Side-chain edits to a minibinder against a HicB family antitoxin

A phenylalanine on one of the target's helices is the most distinctive residue of this site, lying where the binder's first and last helices both reach it. The target is a HicB family antitoxin from a type II toxin-antitoxin system, and the binder is a helical miniprotein of 77 residues. All structures and binding changes described here are computed, and none was measured in the lab.

Target sequence: MKTLKIIVEKHPDGYVAYPLGLKGVVVAEGETYEEALAEVKSAIRFHIETFGNDAFENDDIMETFVAEVAV

Starting binder sequence: SKEERDLFIELTGLLDKFLFNLKNGASYKELQAIFDRIKEVASKMGDDEFAKTGVAIVANAMKTGDAEQVLEDILAL

Predicted structure:
């Protein structure tokens, strides 16, 4: 069993979710956090079914951090 | 915009759907229907590079039927 990290973004008009660690583009949306997460999970499953193990990135990411920097 | 985001999300799903159907032996008519939808969605996205690339990948696949090439091309998006 593989687990993937999911980014969920809150927008004025809904939530957008997408995974880290997959090749290609997988994205979903929902009216709530929970809905967007469920939709992206479904999209991820189909993506993996379609592309097989080739869908996974080939690197070993140990941790992911979100940081802020002024520009 | 939400419209641009909705189109982008739909297009990504259609590309996966196209490869799924190609790999599973869908008829030319079935594949053409998916391609027609891809072109329709892409036409609403203007001069978007992701959309243009997606259309080109599928157009070539309709000519070649090469599922492994399409898989590689979509994953590289």
């Amino acid at each position: 069993m593989k687990t993937l990290k999911i980014i969920v973004e809150k927008h004025p008009d809904g939530y957008v979710a997408y995974p880290l660690g997959l090749k290609g583009v997988v994205v979903a949306e929902g009216e709530t956090y929970e809905e967007a997460l469920a939709e992206v999970k479904s999209a991820i499953r189909f993506h993996i079914e379609t592309f097989g193990n080739d869908a996974f990135e080939n690197d070993d990411i140990m941790e992911t951090f979100v940081a802020e920097v002024a520009v | 915009s939400k419209e641009e985001r909705d189109l982008f999300i739909e297009l990504t799903g259609l590309l996966d759907k196209f490869l799924f159907n190609l790999k599973n032996g869908a008829s030319y008519k079935e594949l053409q229907a998916i391609f027609d939808r891809i072109k329709e969605v892409a036409s609403k996205m203007g001069d978007d590079e992701f959309a243009k690339t997606g259309v080109a990948i599928v157009a070539n696949a309709m000519k070649t039927g090469d599922a492994e090439q399409v898989l590689e091309d979509i994953l590289a998006l």

That phenylalanine, target Phe51, initially meets binder Asp16 and Leu19 from helix 1 and Leu71, Ile74 and Leu75 from helix 4. Helix 1 also crosses a nonpolar patch at target Val25 and Val27, and its amino-terminal end faces the target's acidic Asp13 and Glu29. Each round edits the current lead, at first the starting design, and is compared with it.

Round 1 makes L75M in helix 4, and its main predicted effect is to weaken the interaction. Binder Leu75 rests against target Lys23, Phe51, Asp54 and Ala55, with a backbone hydrogen bond to Gly24. Methionine keeps all but the Ala55 contact, while binder Asp16 loses touch with target Phe51. An unbranched chain may fill this hollow less snugly. The edit is dropped.

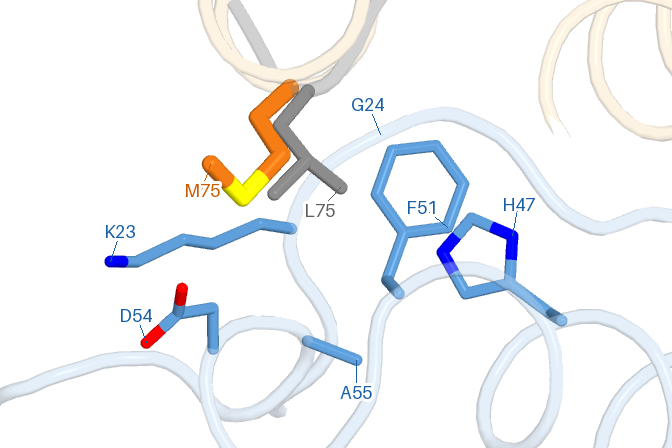
L75M, with the old side chain in gray, the new one in orange, and target Lys23, Gly24, His47, Phe51, Asp54 and Ala55 in blue. In every panel, a dashed line is a polar contact in that particular model; a bond that most other predictions lack is treated as absent in the text.

Under F20I, in round 2, predicted binding is severely impaired. Binder Phe20 in helix 1 lies against target Phe46, Glu49 and Thr50, whereas the isoleucine variant cannot be placed reliably on the target. A side chain that branches next to the backbone may fit poorly here, but there are no dependable new contacts to confirm this. Phe20 stays.

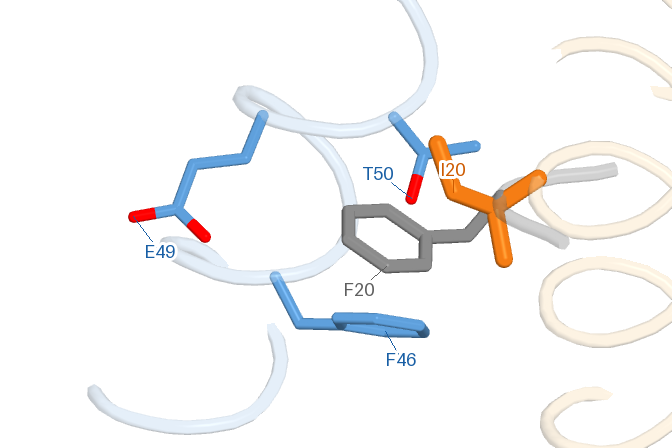
F20I beside target Phe46, Glu49 and Thr50.

For the I57A variant of round 3, computed affinity falls relative to the current lead. Neither residue at this helix 3 position touches the target consistently, yet binder Asp16 loses target Phe51 and binder Leu75 loses target Ala55. The larger side chain may support the interface from within the fold, and it is retained.

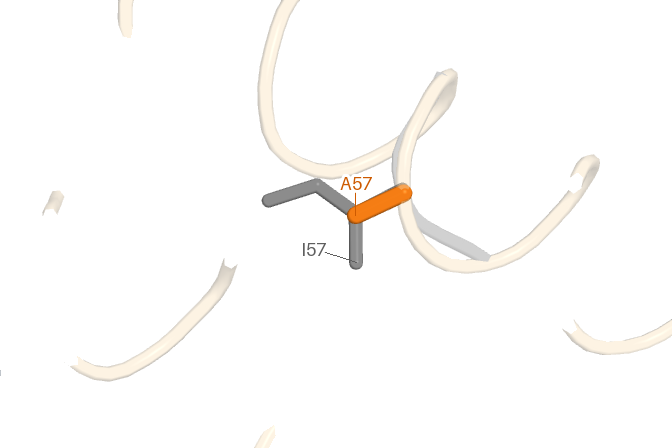
I57A, with no target residue near enough to be drawn.

Round 4 combines T12Y, F20L and F50M, which on this prediction would make binding far weaker. In the current lead, binder Thr12 (helix 1) and Phe50 (helix 3) both meet target Val25, while binder Phe20 lies along the target helix. The variant has no trustworthy bound arrangement, so the contacts cannot single out a cause. All three edits are discarded.

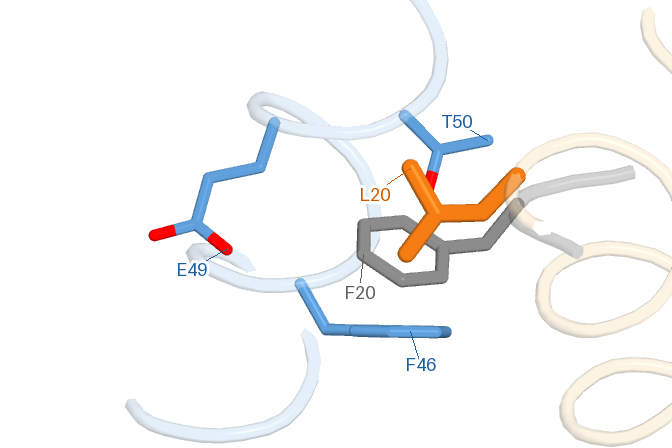
F20L beside target Phe46, Glu49 and Thr50.

With L75N included in round 5, the binder is expected to underperform the current lead by a wide margin. Asparagine still touches target Lys23 and Phe51 but gives up Asp54, Ala55 and the backbone hydrogen bond to Gly24. Binder Asp16 again loses target Phe51. A polar amide seems a poor substitute for leucine's nonpolar surface, and the edit is rejected.

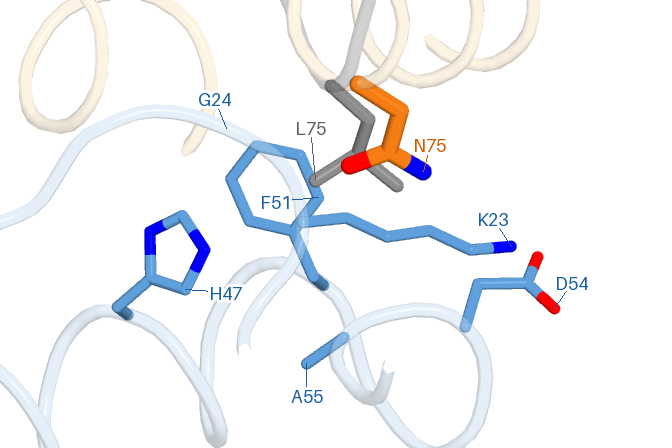
L75N among target Lys23, Gly24, His47, Phe51, Asp54 and Ala55.

Round 6 makes T12A, which the prediction marks as probably a better binder. Alanine touches target Val25 as threonine did, and binder Asp16 now presses against target His47, its hydrogen-bond partner. Alanine favors helices and is small, so it may help helix 1 settle against the target. T12A is carried forward.

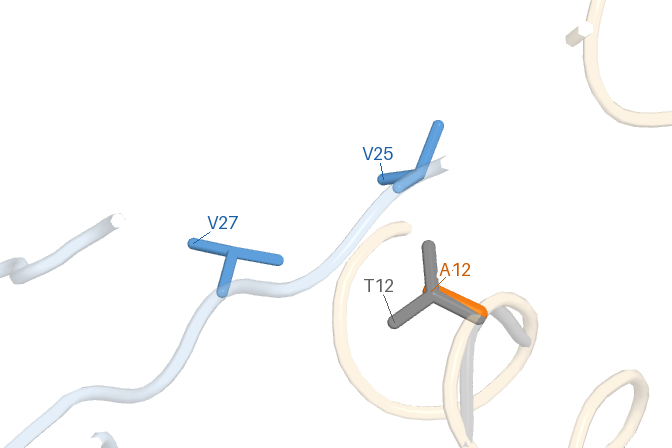
T12A beside target Val25 and Val27.

The key point about L71A, in round 7, is that it strengthens the modelled interaction. This helix 4 position touches target Phe51 with either side chain, and binder Asp16 loses its contact with that ring. The contacts do not explain the gain, though leucine may have crowded the site. L71A joins T12A in the current lead.

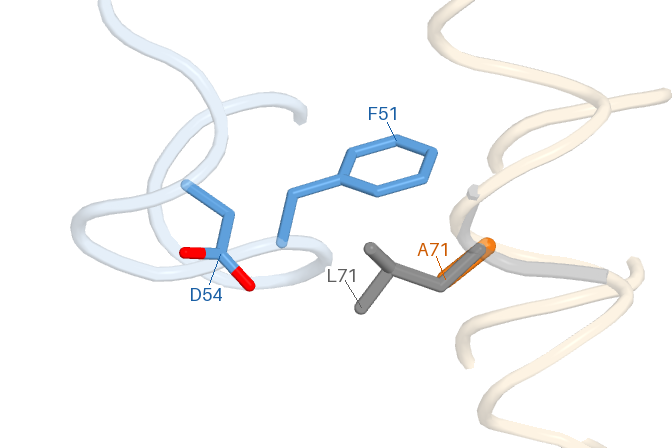
L71A beside target Phe51 and Asp54.

Under A12M, F20Y and L75N, in round 8, predicted binding is greatly impaired. The current lead uses these positions to reach target Val25, the Phe46 region and the hollow beside Phe51, respectively, but the variant yields no reliable complex. L75N was damaging alone and plausibly contributes, while the roles of the other two are unresolved. None is kept.

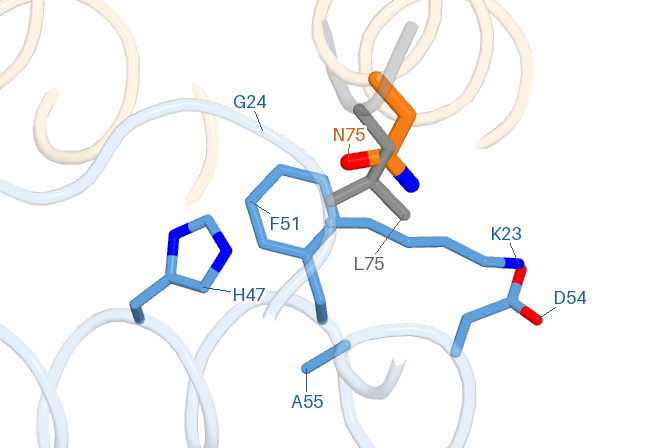
L75N with target Lys23, Gly24, His47, Phe51, Asp54 and Ala55.

For the round 9 variant, carrying K23E, L75I and L77M, computed affinity falls. Binder Lys23 in helix 1 donates a hydrogen bond to the backbone of target Thr50, whereas glutamate only grazes that residue. Binder Ile75 keeps target Lys23, Gly24 and Phe51 but misses Asp54 and Ala55. At the binder's tail, Leu77 brushes target Val25 and methionine finds no lasting partner. Any of these losses could matter, and the set is dropped.

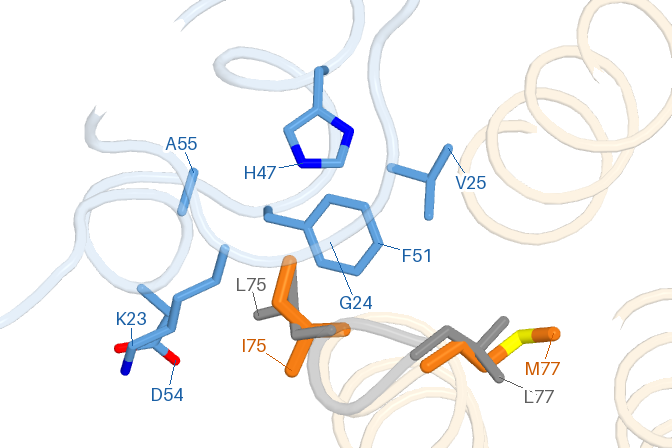
L75I and L77M near target Lys23, Gly24, Val25, Phe51, Asp54 and Ala55.

Round 10 makes R5Q in helix 1, which on this prediction would make binding weaker. Binder Arg5 forms salt bridges with target Asp13 and Glu29 and leans on Val16. Glutamine exchanges these for a hydrogen bond to target His11. A neutral amide probably complements this acidic patch less well, so Arg5 stays.

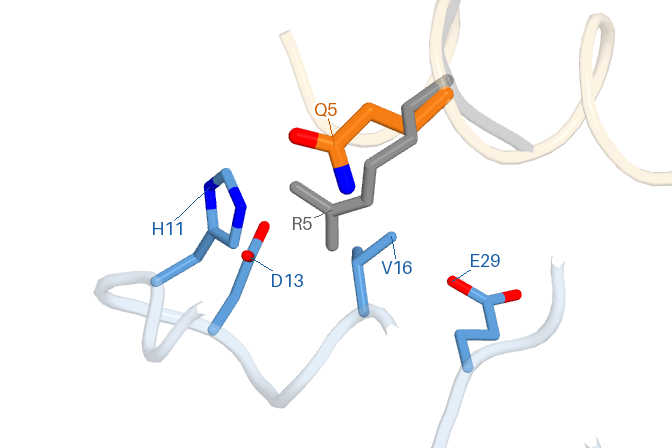
R5Q with target His11, Asp13, Val16 and Glu29.

With I9V, L19V and V41T included in round 11, the binder is expected to outbind the current lead. In helix 1, Val9 keeps target Val27, Ala28 and Glu29, and Val19 keeps target Thr50 and Phe51. Position 41 in helix 2 has no regular target contact in either form. Binder Arg5 gains target His11 but loses its bridge to Glu29, and binder Ala12 eases away from target Val25. The shorter side chains may reseat helix 1, although no single edit can be credited. All three are carried forward.

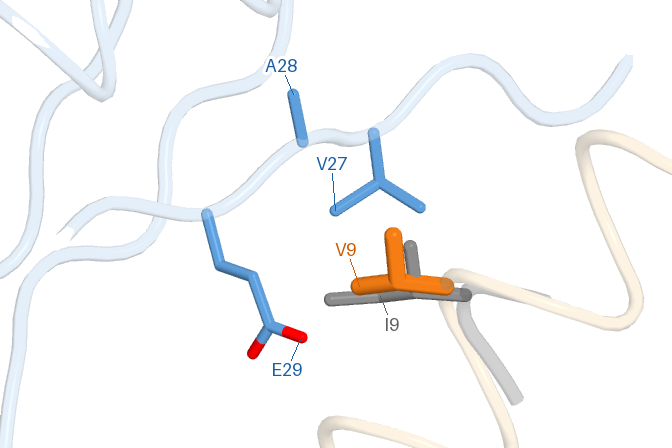
I9V beside target Val27, Ala28 and Glu29.

Round 12 makes A59E, predicted to be probably a neutral change. Neither alanine nor glutamate at this helix 3 position engages the target, which likely explains why the added charge is tolerated. The current lead is unchanged.

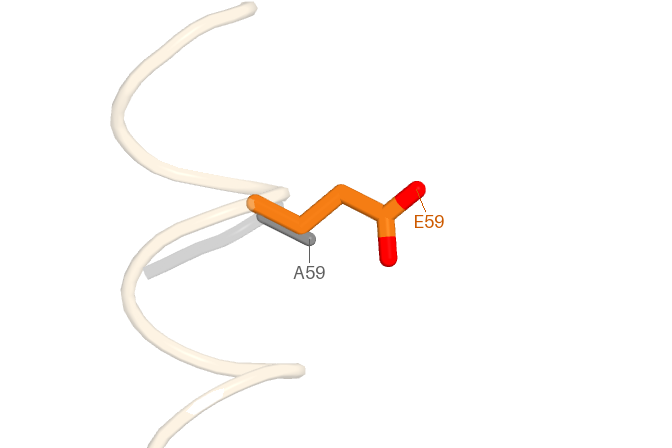
A59E, with no target residue within drawing distance.

The main point about D6S, in round 13, is that it leaves the predicted interaction about as strong as before. Binder Asp6 in helix 1 sits near the like charge of target Glu29. Serine hydrogen-bonds to that glutamate, and binder Arg5 regains its salt bridge to it. The contacts do not explain why such favorable-looking chemistry brings no gain. The edit is not adopted.

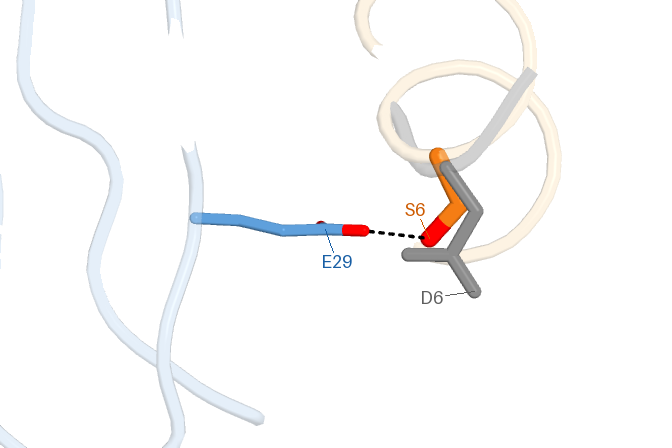
D6S beside target Glu29.

Under F20A, in round 14, modelled binding is essentially preserved. Alanine retains target Phe46 while losing Glu49 and Thr50, so the ring appears dispensable in the current lead. The earlier loss with isoleucine may reflect that residue's shape or the different design in which it was tested. Phe20 remains.

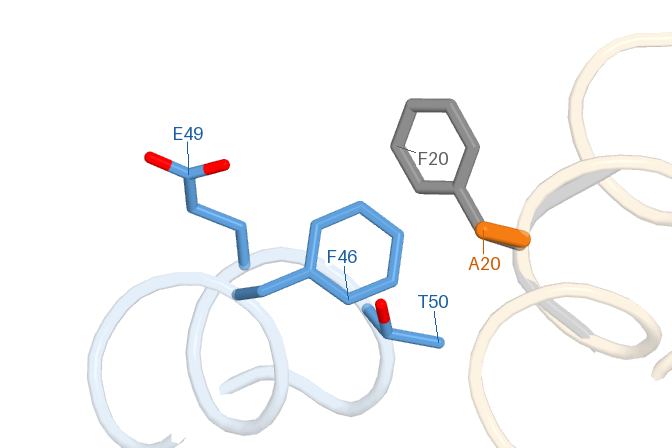
F20A beside target Phe46, Glu49 and Thr50.

For the round 15 variant, with A12T, S43K and V58I, computed affinity stays about level. Binder Ala12 now only skims target Val25 and Val27, and threonine meets both more fully. Positions 43 (helix 2) and 58 (helix 3) stay off the interface. Binder Arg5 recovers target Glu29, while binder Val9 loses target Ala28. Alanine's earlier advantage may depend on its surroundings or be offset by the companion edits. The set is not kept.

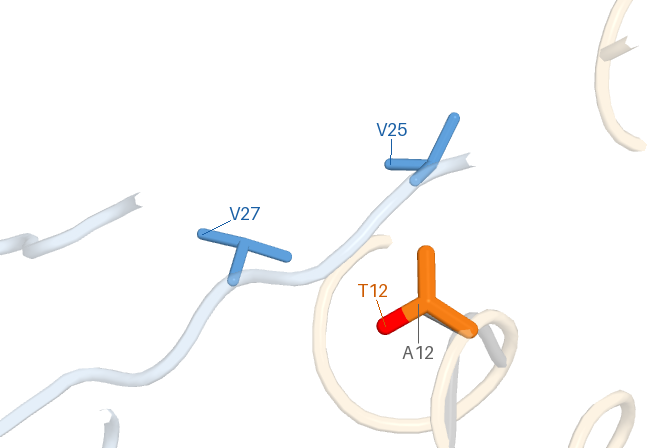
A12T beside target Val25 and Val27.

Round 16 combines K17R, F20N and I74V, which on this prediction would make binding little different. Position 17 in helix 1 only brushes target Phe46 with either basic residue. Binder Asn20 loses target Glu49 but keeps Phe46 and Thr50, adding a hydrogen bond to the latter, and Val74 in helix 4 still reaches target Phe51. The largely conserved footprint fits the outcome, and the current lead stands.

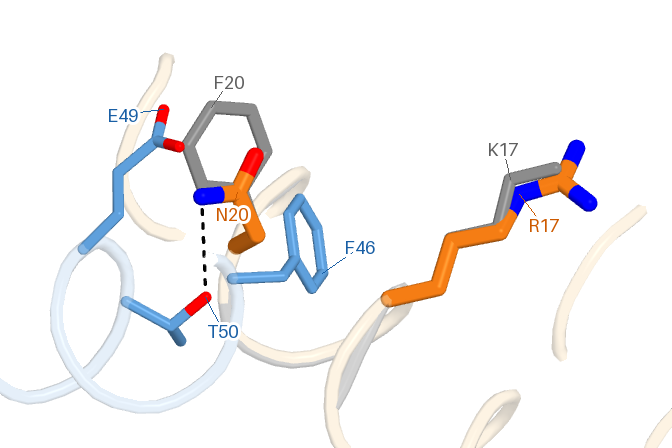
F20N and K17R near target Phe46, Glu49 and Thr50.

With I57L included in round 17, the binder is expected to track the current lead closely. Neither residue holds a target contact. Set beside the loss with alanine, this suggests that position 57 needs nonpolar bulk more than a particular branching pattern. Ile57 is retained.

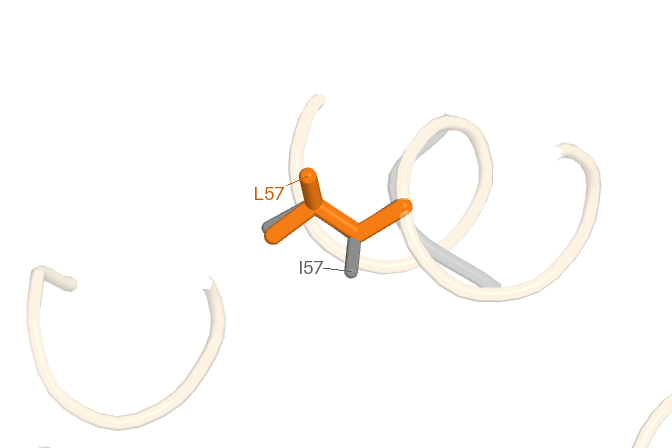
I57L, with no target residue close enough to appear.

Round 18 makes K2H, which the prediction marks as probably neutral. Binder Lys2, at the start of helix 1, lies against target Asp13. Histidine keeps that contact and adds a hydrogen bond, and binder Arg5 again bridges to target Glu29. Polar contacts at the rim may gain little because they compete with water. The edit is not taken up.

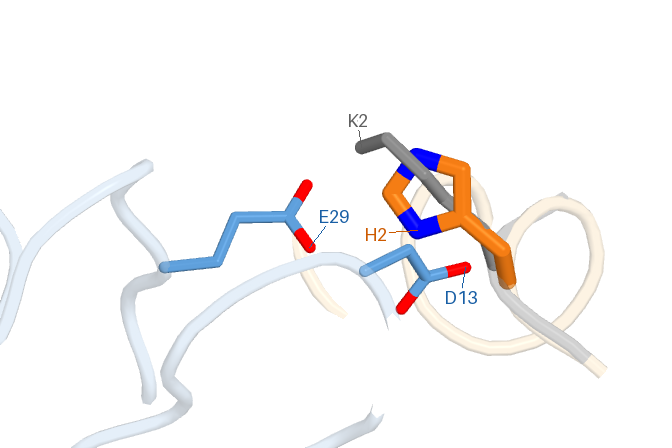
K2H near target Asp13 and Glu29.

The net effect of D6K, V9I and I57L, in round 19, is to leave predicted binding about where it was. Binder Lys6 removes the like-charge pairing with target Glu29 but scarcely reaches it. Binder Ile9 covers target Val27, Ala28 and Glu29 as valine does, Leu57 stays off the interface, and Ala12 returns to target Val25. These modest shifts are consistent with the outcome, and the edits are not kept.

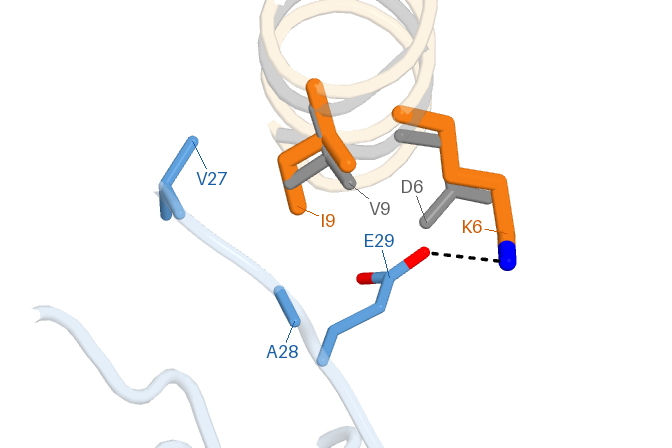
V9I and D6K beside target Val27, Ala28 and Glu29.

The best design overall is the round 11 variant, which carries I9V, T12A, L19V, V41T and L71A. It is predicted to bind far better than the starting design, and its interface is modelled with confidence.

Final binder sequence: SKEERDLFVELAGLLDKFVFNLKNGASYKELQAIFDRIKETASKMGDDEFAKTGVAIVANAMKTGDAEQVAEDILAL

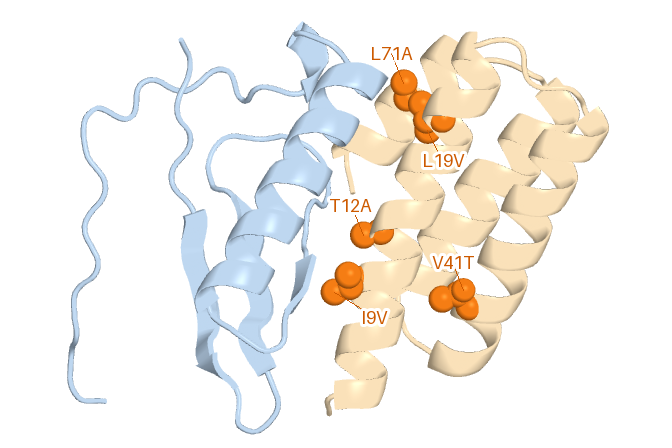
The whole final complex, with the target in pale blue, the binder in pale orange and the side chains that differ from the start as orange spheres.

Against this target, the predictions favor nonpolar side chains of modest size around target Phe51, supplied by binder Val19, Ala71, Ile74 and Leu75. Position 75 appears the most exacting, since leucine reaches target Ala55 as well as Asp54 and every variant replacing it fares worse. Alanine is favored over leucine at 71 and, at least in the starting design, over threonine at 12. Binder Phe8, Val9 and Phe50 cover the target's Val25 and Val27 patch, while binder Asp16 and Lys23 hydrogen-bond to target His47 and Thr50, although none of these five is tested alone.

The predictions also favor arginine at binder position 5, facing target Asp13, and a bulky aliphatic residue at 57. Added hydrogen bonds at positions 2 and 6 bring no clear benefit. Position 20 accepts phenylalanine and, in the final design, alanine, or asparagine alongside other edits. The changes to avoid, as modelled, are isoleucine at 20, glutamine at 5, alanine at 57, and methionine or especially asparagine at 75.